# A nanobody against a VapC family toxin

The starting design is a 118-residue nanobody that sets CDR2 against a helical face of its target, with CDR3 lying along a loop near the target's C-terminus. That target is a type II toxin-antitoxin system VapC family toxin from an unclassified Mesorhizobium.

Target sequence: MVDSSVALNWVMPDEDRALTEDLMDIVATTGAVVPALFRIEVGNSLLMGARRKRIEDGYIHEALDLIGQLPLRVDKSGADYIWDTTIDLAAAYGLTLYDATYLESAIRLELPLATLDAGLARAAKLAGVPSPWPQQHV

Starting nanobody: QVQLVESGGGLVRPGGSLRLSCAASGSNFSDYAMGWYRQAPGKQRELVARIAVDGVPYYADSVKGRFTISRDNAKNAVYLQMNSLKPEDTAVYYCNARDGTPVGLEYWGQGTQVTVSS

Predicted starting complex, target first:
């Protein structure tokens, strides 16, 4: 699984890609799974980036097109757990419900979780969800 | 290295209960997330339940409310309490240990047979 922080790192001109650039090649080749809210999060972050003059308005659609060319599949079942298992995970780990959605899907689908968010990465490690980052602790 | 030995499987009637145990040997049991998986004849192995290092559980929908996973770090053991058993629960049940490192160290037990039959 890939969260919005990783996807935004790929397209934001002012971010360091040292951790994520090899993962982009892997995802382009083999695909990745995302929750349904992924598109909303990425879209909203690009909109906020433009409002804060971090990017030009004309770049929003270019960034969305770059991400949209990746073979991303949506976890169609994840929404069914949001007010049950997912909210319990959020409470247990002090996560937002958005971050816990990624964690729930990774556990249920038995997938690694790629994130630049330290809180989500820590919760994933405790749950036995592997990271694609070699030997790094966030 | 971690070695895992399951016990407590057997034959039970529908509606009955069983308690599976998984004894872990080796160091660092408390560093592993633990889980139970099952495989019925001719089917792929599926997740039943997991329990995080800190005790937060996760259950598959098919068993939620009927099964309870727990761990005892002092005894290096993980348990699966299975209530209201159904014929569909018939499978070999496997214990799993997995760390959250990028290598993703993973260990499996030999399995224990659970048969739910009238």

Residues are numbered sequentially along each chain, without an antibody numbering scheme. None of these nanobodies has been made or assayed, and all structures and binding effects are computed.

In CDR2, the binder's V53 makes a backbone hydrogen bond with the target's L126, and Y58 lies among the target's T85, E104, I107 and R108. The target's E110 meets the binder's Y37 and R98, while the target's D84 pairs with framework residue K64.

Each mutant is built on and compared with the parent sequence, meaning the best design so far. Mutations are always in the nanobody, and the residues they contact are the target's.

## CDR2 and CDR3 along the helices and loop

Q: In the binder, A52 grazes Y93, L126 and A127, V56 rests on A92 and Y93, and G100 skims K125 and the G128–S131 loop. What does A52F/V56I/G100D do?

A: It is predicted to impair binding severely, and the mutant has no reliable placement on the target. All three residues grow, so crowding is plausible, though no single mutation can be blamed.

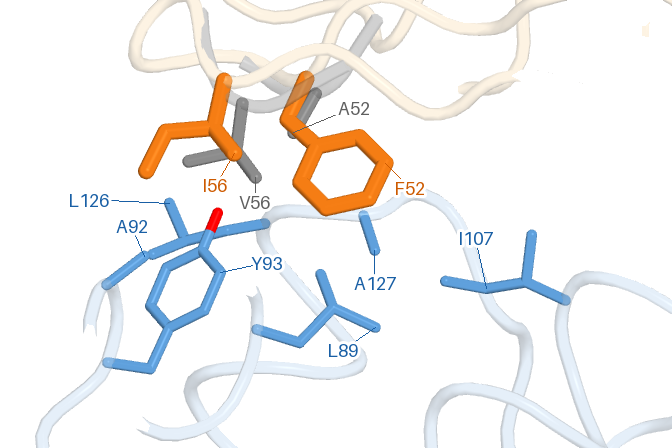
A52F and V56I near the target's A92, Y93, L126 and A127, with old side chains gray, new ones orange and target residues blue. The close-ups each come from a single predicted structure, whose polar contacts are dashed; some don't hold up in repeat predictions, and the text doesn't count them.

Q: The binder's D31, in CDR1, has no steady contact, T101 brushes P130 and S131, and P102 lies against W133 and P134. How does D31E/T101D/P102Y fare?

A: Predicted binding is stronger, and this mutant becomes the parent sequence. D101 leans on K125 and forms a salt bridge with it. E31 stays free, Y102 only grazes P130, and the binder's D54 loses a hydrogen bond to Y93. The new charge pair is the likeliest source of the gain, but it is not tested alone.

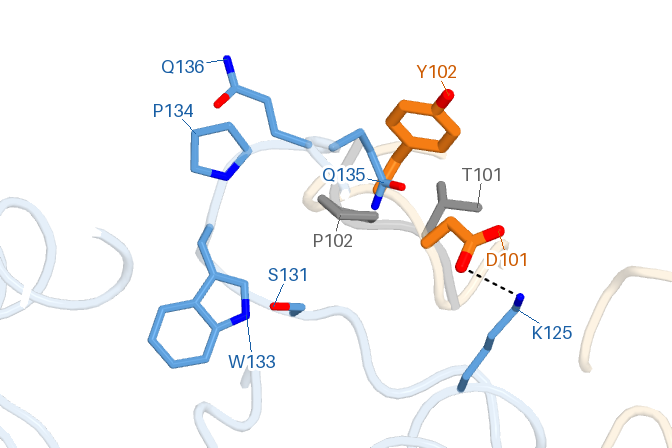
P102Y and T101D with the target's K125, S131, W133 and P134.

Q: The binder's A33 lightly meets L126, A127 and G128, V53 holds L126 by backbone and side chain, and D101 pairs with K125. What follows from A33S/V53L/D101Y?

A: This is expected to be a much weaker binder, with no dependable pose. Tyrosine cannot keep the salt bridge, and a longer leucine might disturb the fit at L126.

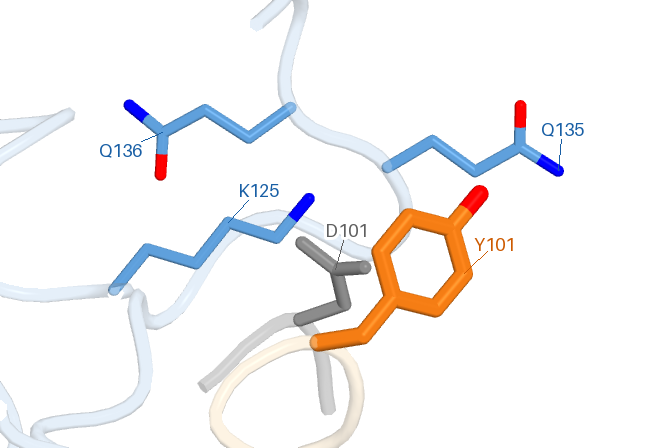
D101Y beside the target's K125, Q135 and Q136.

Q: R98 of the binder forms a salt bridge with E110 and rests on G128, G100 skims the loop, and D101 pairs with K125. What about R98E/G100S/D101T?

A: Predicted binding is far weaker, and the complex is too uncertain to read contacts from. Glutamate would face the like charge of E110, and threonine gives up the charge that suits K125. Either could contribute, as could the added side chain at 100.

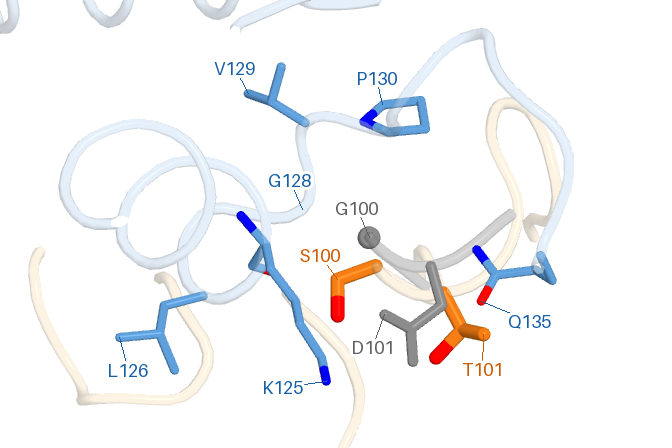
G100S and D101T, overlaid on the parent's pose, near the target's K125, G128, V129 and P130.

Q: The binder's P57 just reaches L89, Y58 lies against T85, I107 and R108 while hydrogen-bonding to E104, and R98 pairs with E110. What is the effect of P57E/Y58S/R98T?

A: The mutations are predicted to impair binding greatly, leaving no trustworthy arrangement. Serine cannot cover the surface that a tyrosine ring does, and threonine cannot form a salt bridge, so two anchors probably go at once.

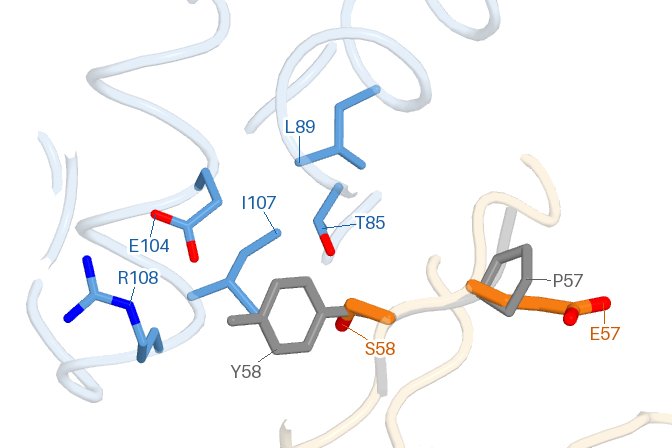
Y58S and P57E, overlaid on the parent's pose, with the target's T85, L89, E104, I107 and R108.

## Around the target's I107, E110 and G128

Q: R50, at the start of the binder's CDR2, makes only glancing contact with I107 and A127. What happens with R50Y alone?

A: The mutant is expected to be a far weaker binder and finds no convincing pose. Such light contacts do not explain the loss. A rigid ring may fit badly where arginine can bend, or the positive charge may matter near the target's acidic residues.

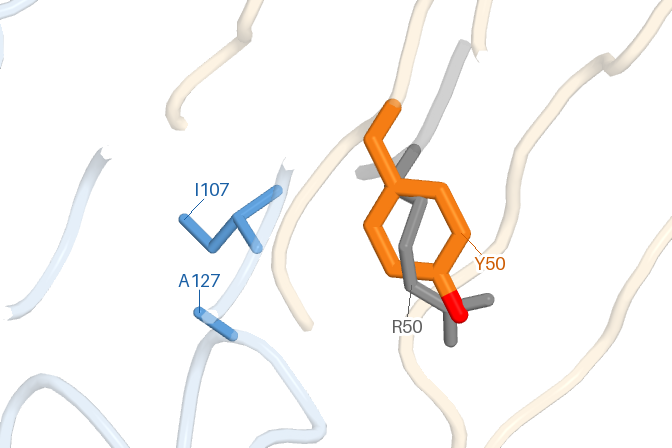
R50Y next to the target's I107 and A127.

Q: With the binder's R50 near I107 and A127, D99 lacking a steady partner and D101 bridging to K125, how does R50K/D99Y/D101S compare?

A: Predicted binding is much weaker, with the docking left unresolved. Lysine keeps the charge at 50, but the lost K125 pairing and the bulk at 99 prevent any verdict on lysine itself.

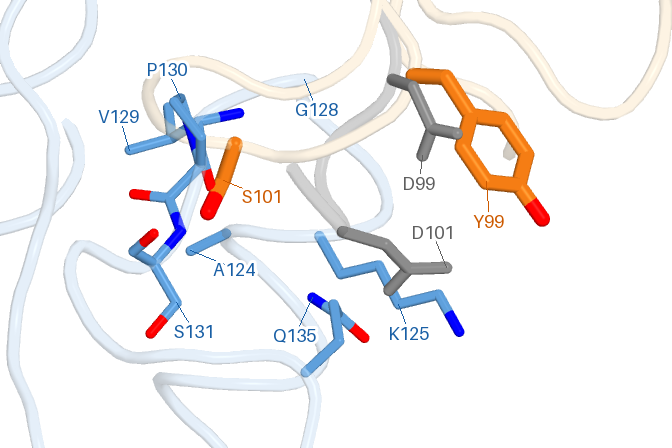
D99Y and D101S, overlaid on the parent's pose, near the target's K125, G128, P130 and S131.

Q: The binder's R98 reaches both E110 and G128. What does R98Y do by itself?

A: It is predicted to impair binding sharply, and no reliable complex emerges. This isolates position 98, and suggests that an aromatic ring cannot replace a long, positive side chain opposite E110.

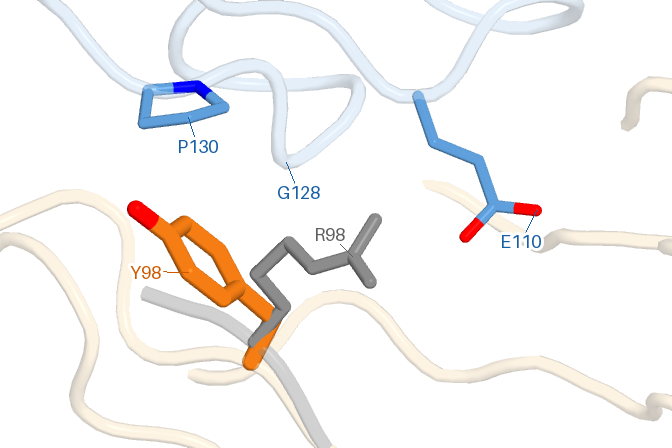
R98Y with the target's E110, G128 and P130.

Q: In the binder, V56 sits on A92 and Y93, G100 runs along the loop, and D101 pairs with K125. Where does V56L/G100D/D101T lead?

A: A much weaker binder is expected, without a settled position on the target. The salt bridge is removed, and the acid introduced one residue earlier apparently does not substitute for it. Leucine's share in the result is unknown.

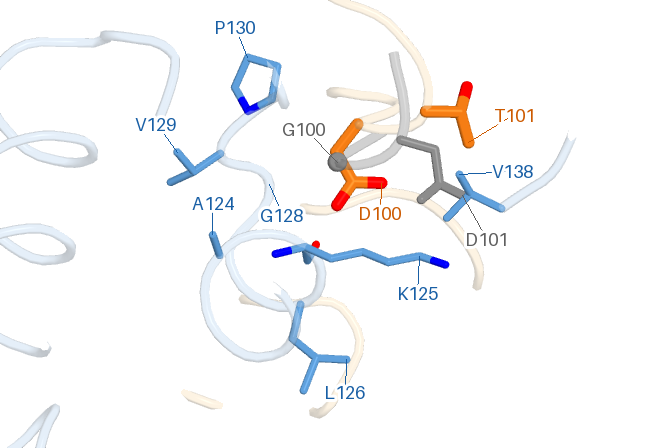
G100D and D101T near the target's K125, G128, V129 and P130.

Q: The binder's D99 has no steady contact with the target. What comes of D99S?

A: This mutation is predicted to improve binding and joins the parent sequence. S99 lightly touches G128 and P130. Elsewhere, the binder's D54 settles against Y93 and regains its hydrogen bond, while D101 stops leaning on K125 but keeps the salt bridge. A small neutral residue may let CDR3 sit more comfortably, although serine's own contacts explain little.

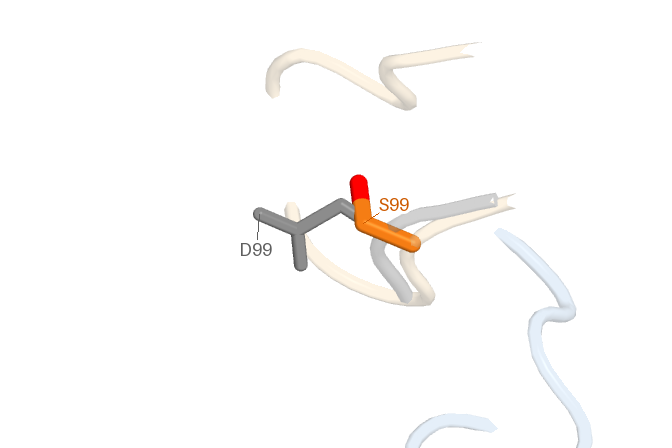
D99S, with no target residue close enough to be drawn.

Q: Now the binder's R98 pairs with E110 and rests on G128, and S99 grazes G128 and P130. How does R98K/S99R turn out?

A: Predicted binding is weaker. K98 keeps the salt bridge but loses the contact with G128, and R99 merely brushes G128. Arginine's broad, flat tip may matter at 98 beyond its charge, or 99 may prefer a small residue.

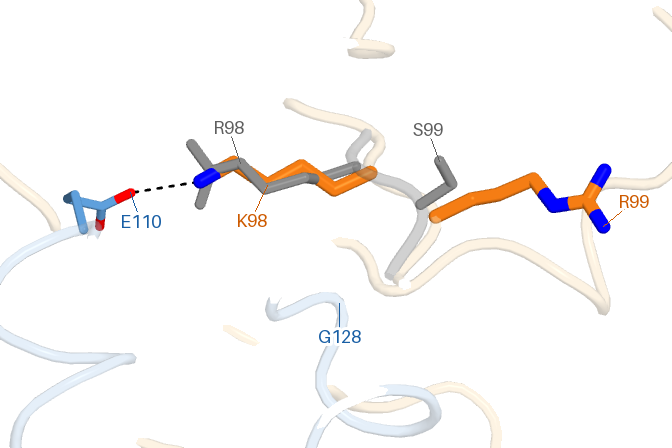
R98K and S99R with the target's E110 and G128.

## The edge of CDR1

Q: The binder's N28 has no steady partner on the target. What does N28T change?

A: Predicted binding is essentially unchanged, and the parent sequence is kept. T28 also stays clear of the target, consistent with a position outside the interface.

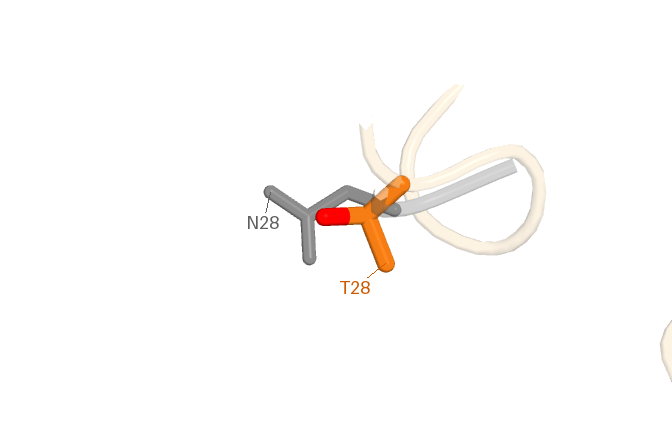
N28T, with no target residue near enough to be drawn.

## Around the target's Y93, L126 and K125

Q: In the binder, A52 grazes Y93, L126 and A127, D54 hydrogen-bonds to Y93 and touches L126, and Y58 hydrogen-bonds to E104. What results from A52V/D54G/Y58F?

A: The mutant is expected to be a far weaker binder. V52 presses on A127, G54 has no steady contact, and F58 lies on T85, L89, E104 and I107 without the hydrogen bond or the R108 contact.

The binder's L47 and R50 now reach E110, the latter by a salt bridge. However, V53 trades its backbone bond with L126 for one to Y93, and V56 leaves A92 and Y93. CDR2 seems to have shifted, perhaps pushed by valine or released by the missing hydroxyl, and the new contacts evidently do not compensate.

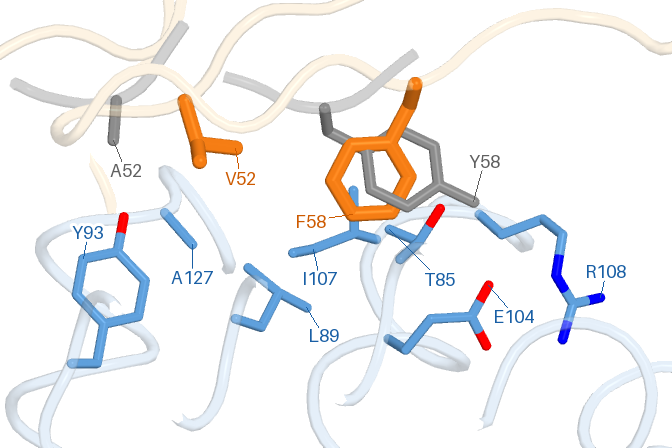
Y58F and A52V among the target's T85, Y93, E104, I107 and A127.

Q: The binder's A52 sits close to Y93, L126 and A127, and R98 pairs with E110. What about A52V/R98Q?

A: Predicted binding is far weaker, and the placement is unreliable. Glutamine is polar but uncharged, so it cannot keep the salt bridge. Crowding by valine may add to the loss.

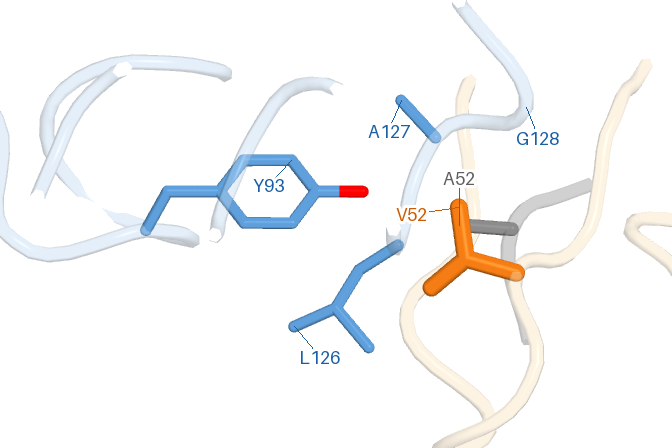
A52V beside the target's Y93, L126, A127 and G128.

Q: The binder's A52 and D54 both lie by Y93 and L126, with D54 hydrogen-bonded to Y93. How does A52L/D54R do?

A: The pair is predicted to impair binding heavily, with no credible pose. Every mutant that enlarges A52 fares badly, which suggests a tight space, though each carries other mutations, here a charge reversal at 54.

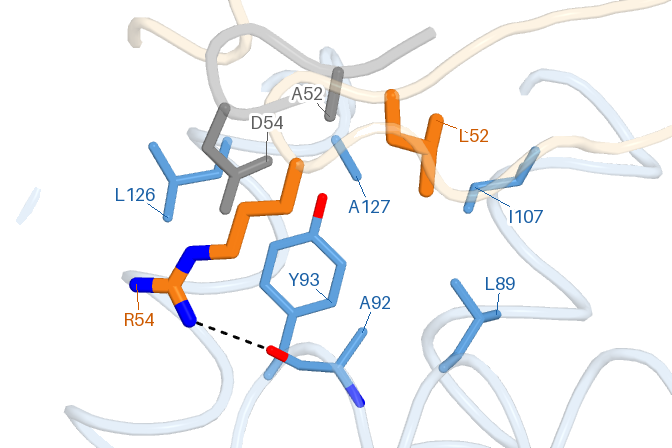
D54R and A52L near the target's A92, Y93, L126 and A127.

Q: The binder's D54 contacts Y93 and L126, while V103 in CDR3 has no steady contact. What is the result of D54G/V103G?

A: This is expected to be a stronger binder, and it becomes the parent sequence. Neither glycine makes steady contact, so the contacts do not explain the gain. Glycine may ease a turn in either loop. The hydrogen bond from D54 appears dispensable, which points toward A52V or Y58F as the trouble in A52V/D54G/Y58F.

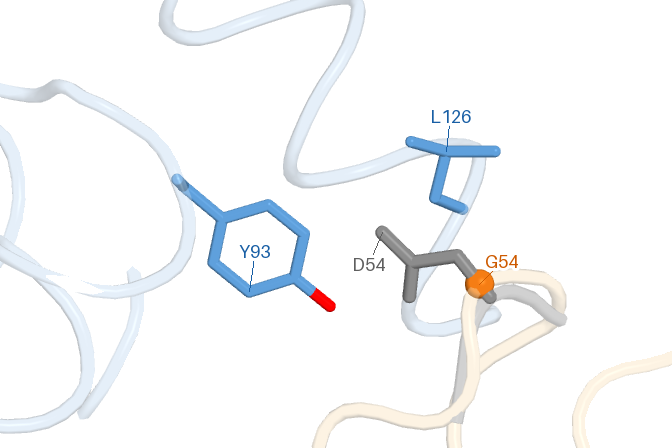
D54G next to the target's Y93 and L126.

Q: The binder's G100 passes lightly over K125 and the G128–S131 loop. What does G100Y do?

A: Predicted binding is much weaker, even though Y100 rests against K125 and P130. Mutants carrying aspartate or serine here also fare badly, so the loop probably needs glycine's small size or backbone freedom.

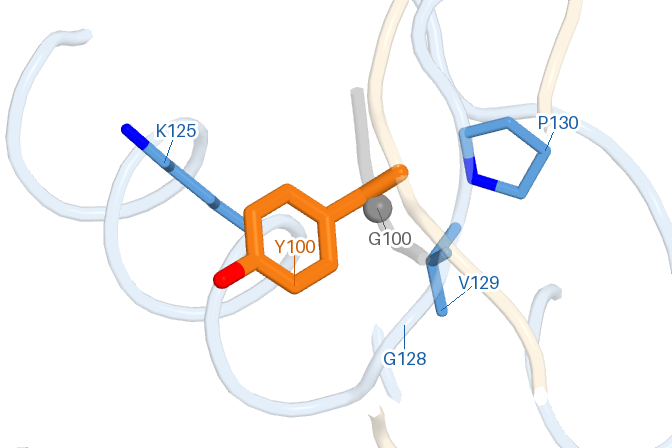
G100Y with the target's K125, G128, V129 and P130.

## The whole interface

The best design carries D31E/D54G/D99S/T101D/P102Y/V103G. It is expected to be a much stronger binder than the starting nanobody, and its interface is modelled with confidence.

Final nanobody: QVQLVESGGGLVRPGGSLRLSCAASGSNFSEYAMGWYRQAPGKQRELVARIAVGGVPYYADSVKGRFTISRDNAKNAVYLQMNSLKPEDTAVYYCNARSGDYGGLEYWGQGTQVTVSS

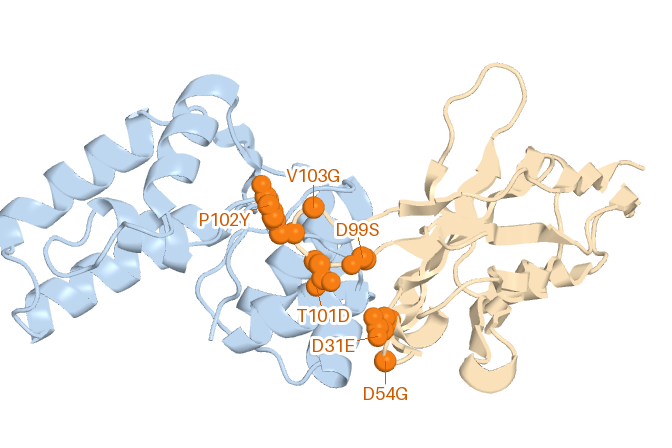
The final complex, with the target pale blue, the binder pale orange and side chains that differ from the start as orange spheres.

The predictions favor complementary charges: the binder's R98 opposite the target's E110, with a hydrogen bond from binder Y37, and an acid at binder position 101 opposite the target's K125. Framework K64 also pairs with the target's D84, though it is never varied.

On the helices, they favor keeping the binder's Y58, whose ring covers I107 and R108 and whose hydroxyl can reach E104. Compact hydrophobic residues suit the neighboring surface, with binder V53 on L126, V56 on A92 and Y93, and A33 on A127. In the final model, the binder's Y102 lies along the target's P132, W133 and P134.

The predictions also favor small binder residues where the chains pass closely: alanine at 52, serine at 99 and glycine at 100, with glycines at 54 and 103 supported only as a pair. They argue against removing the charge at 98 or 101, placing a ring at 50, or enlarging 52 or 100. Against this target, a residue with only light contacts may still have little room to grow.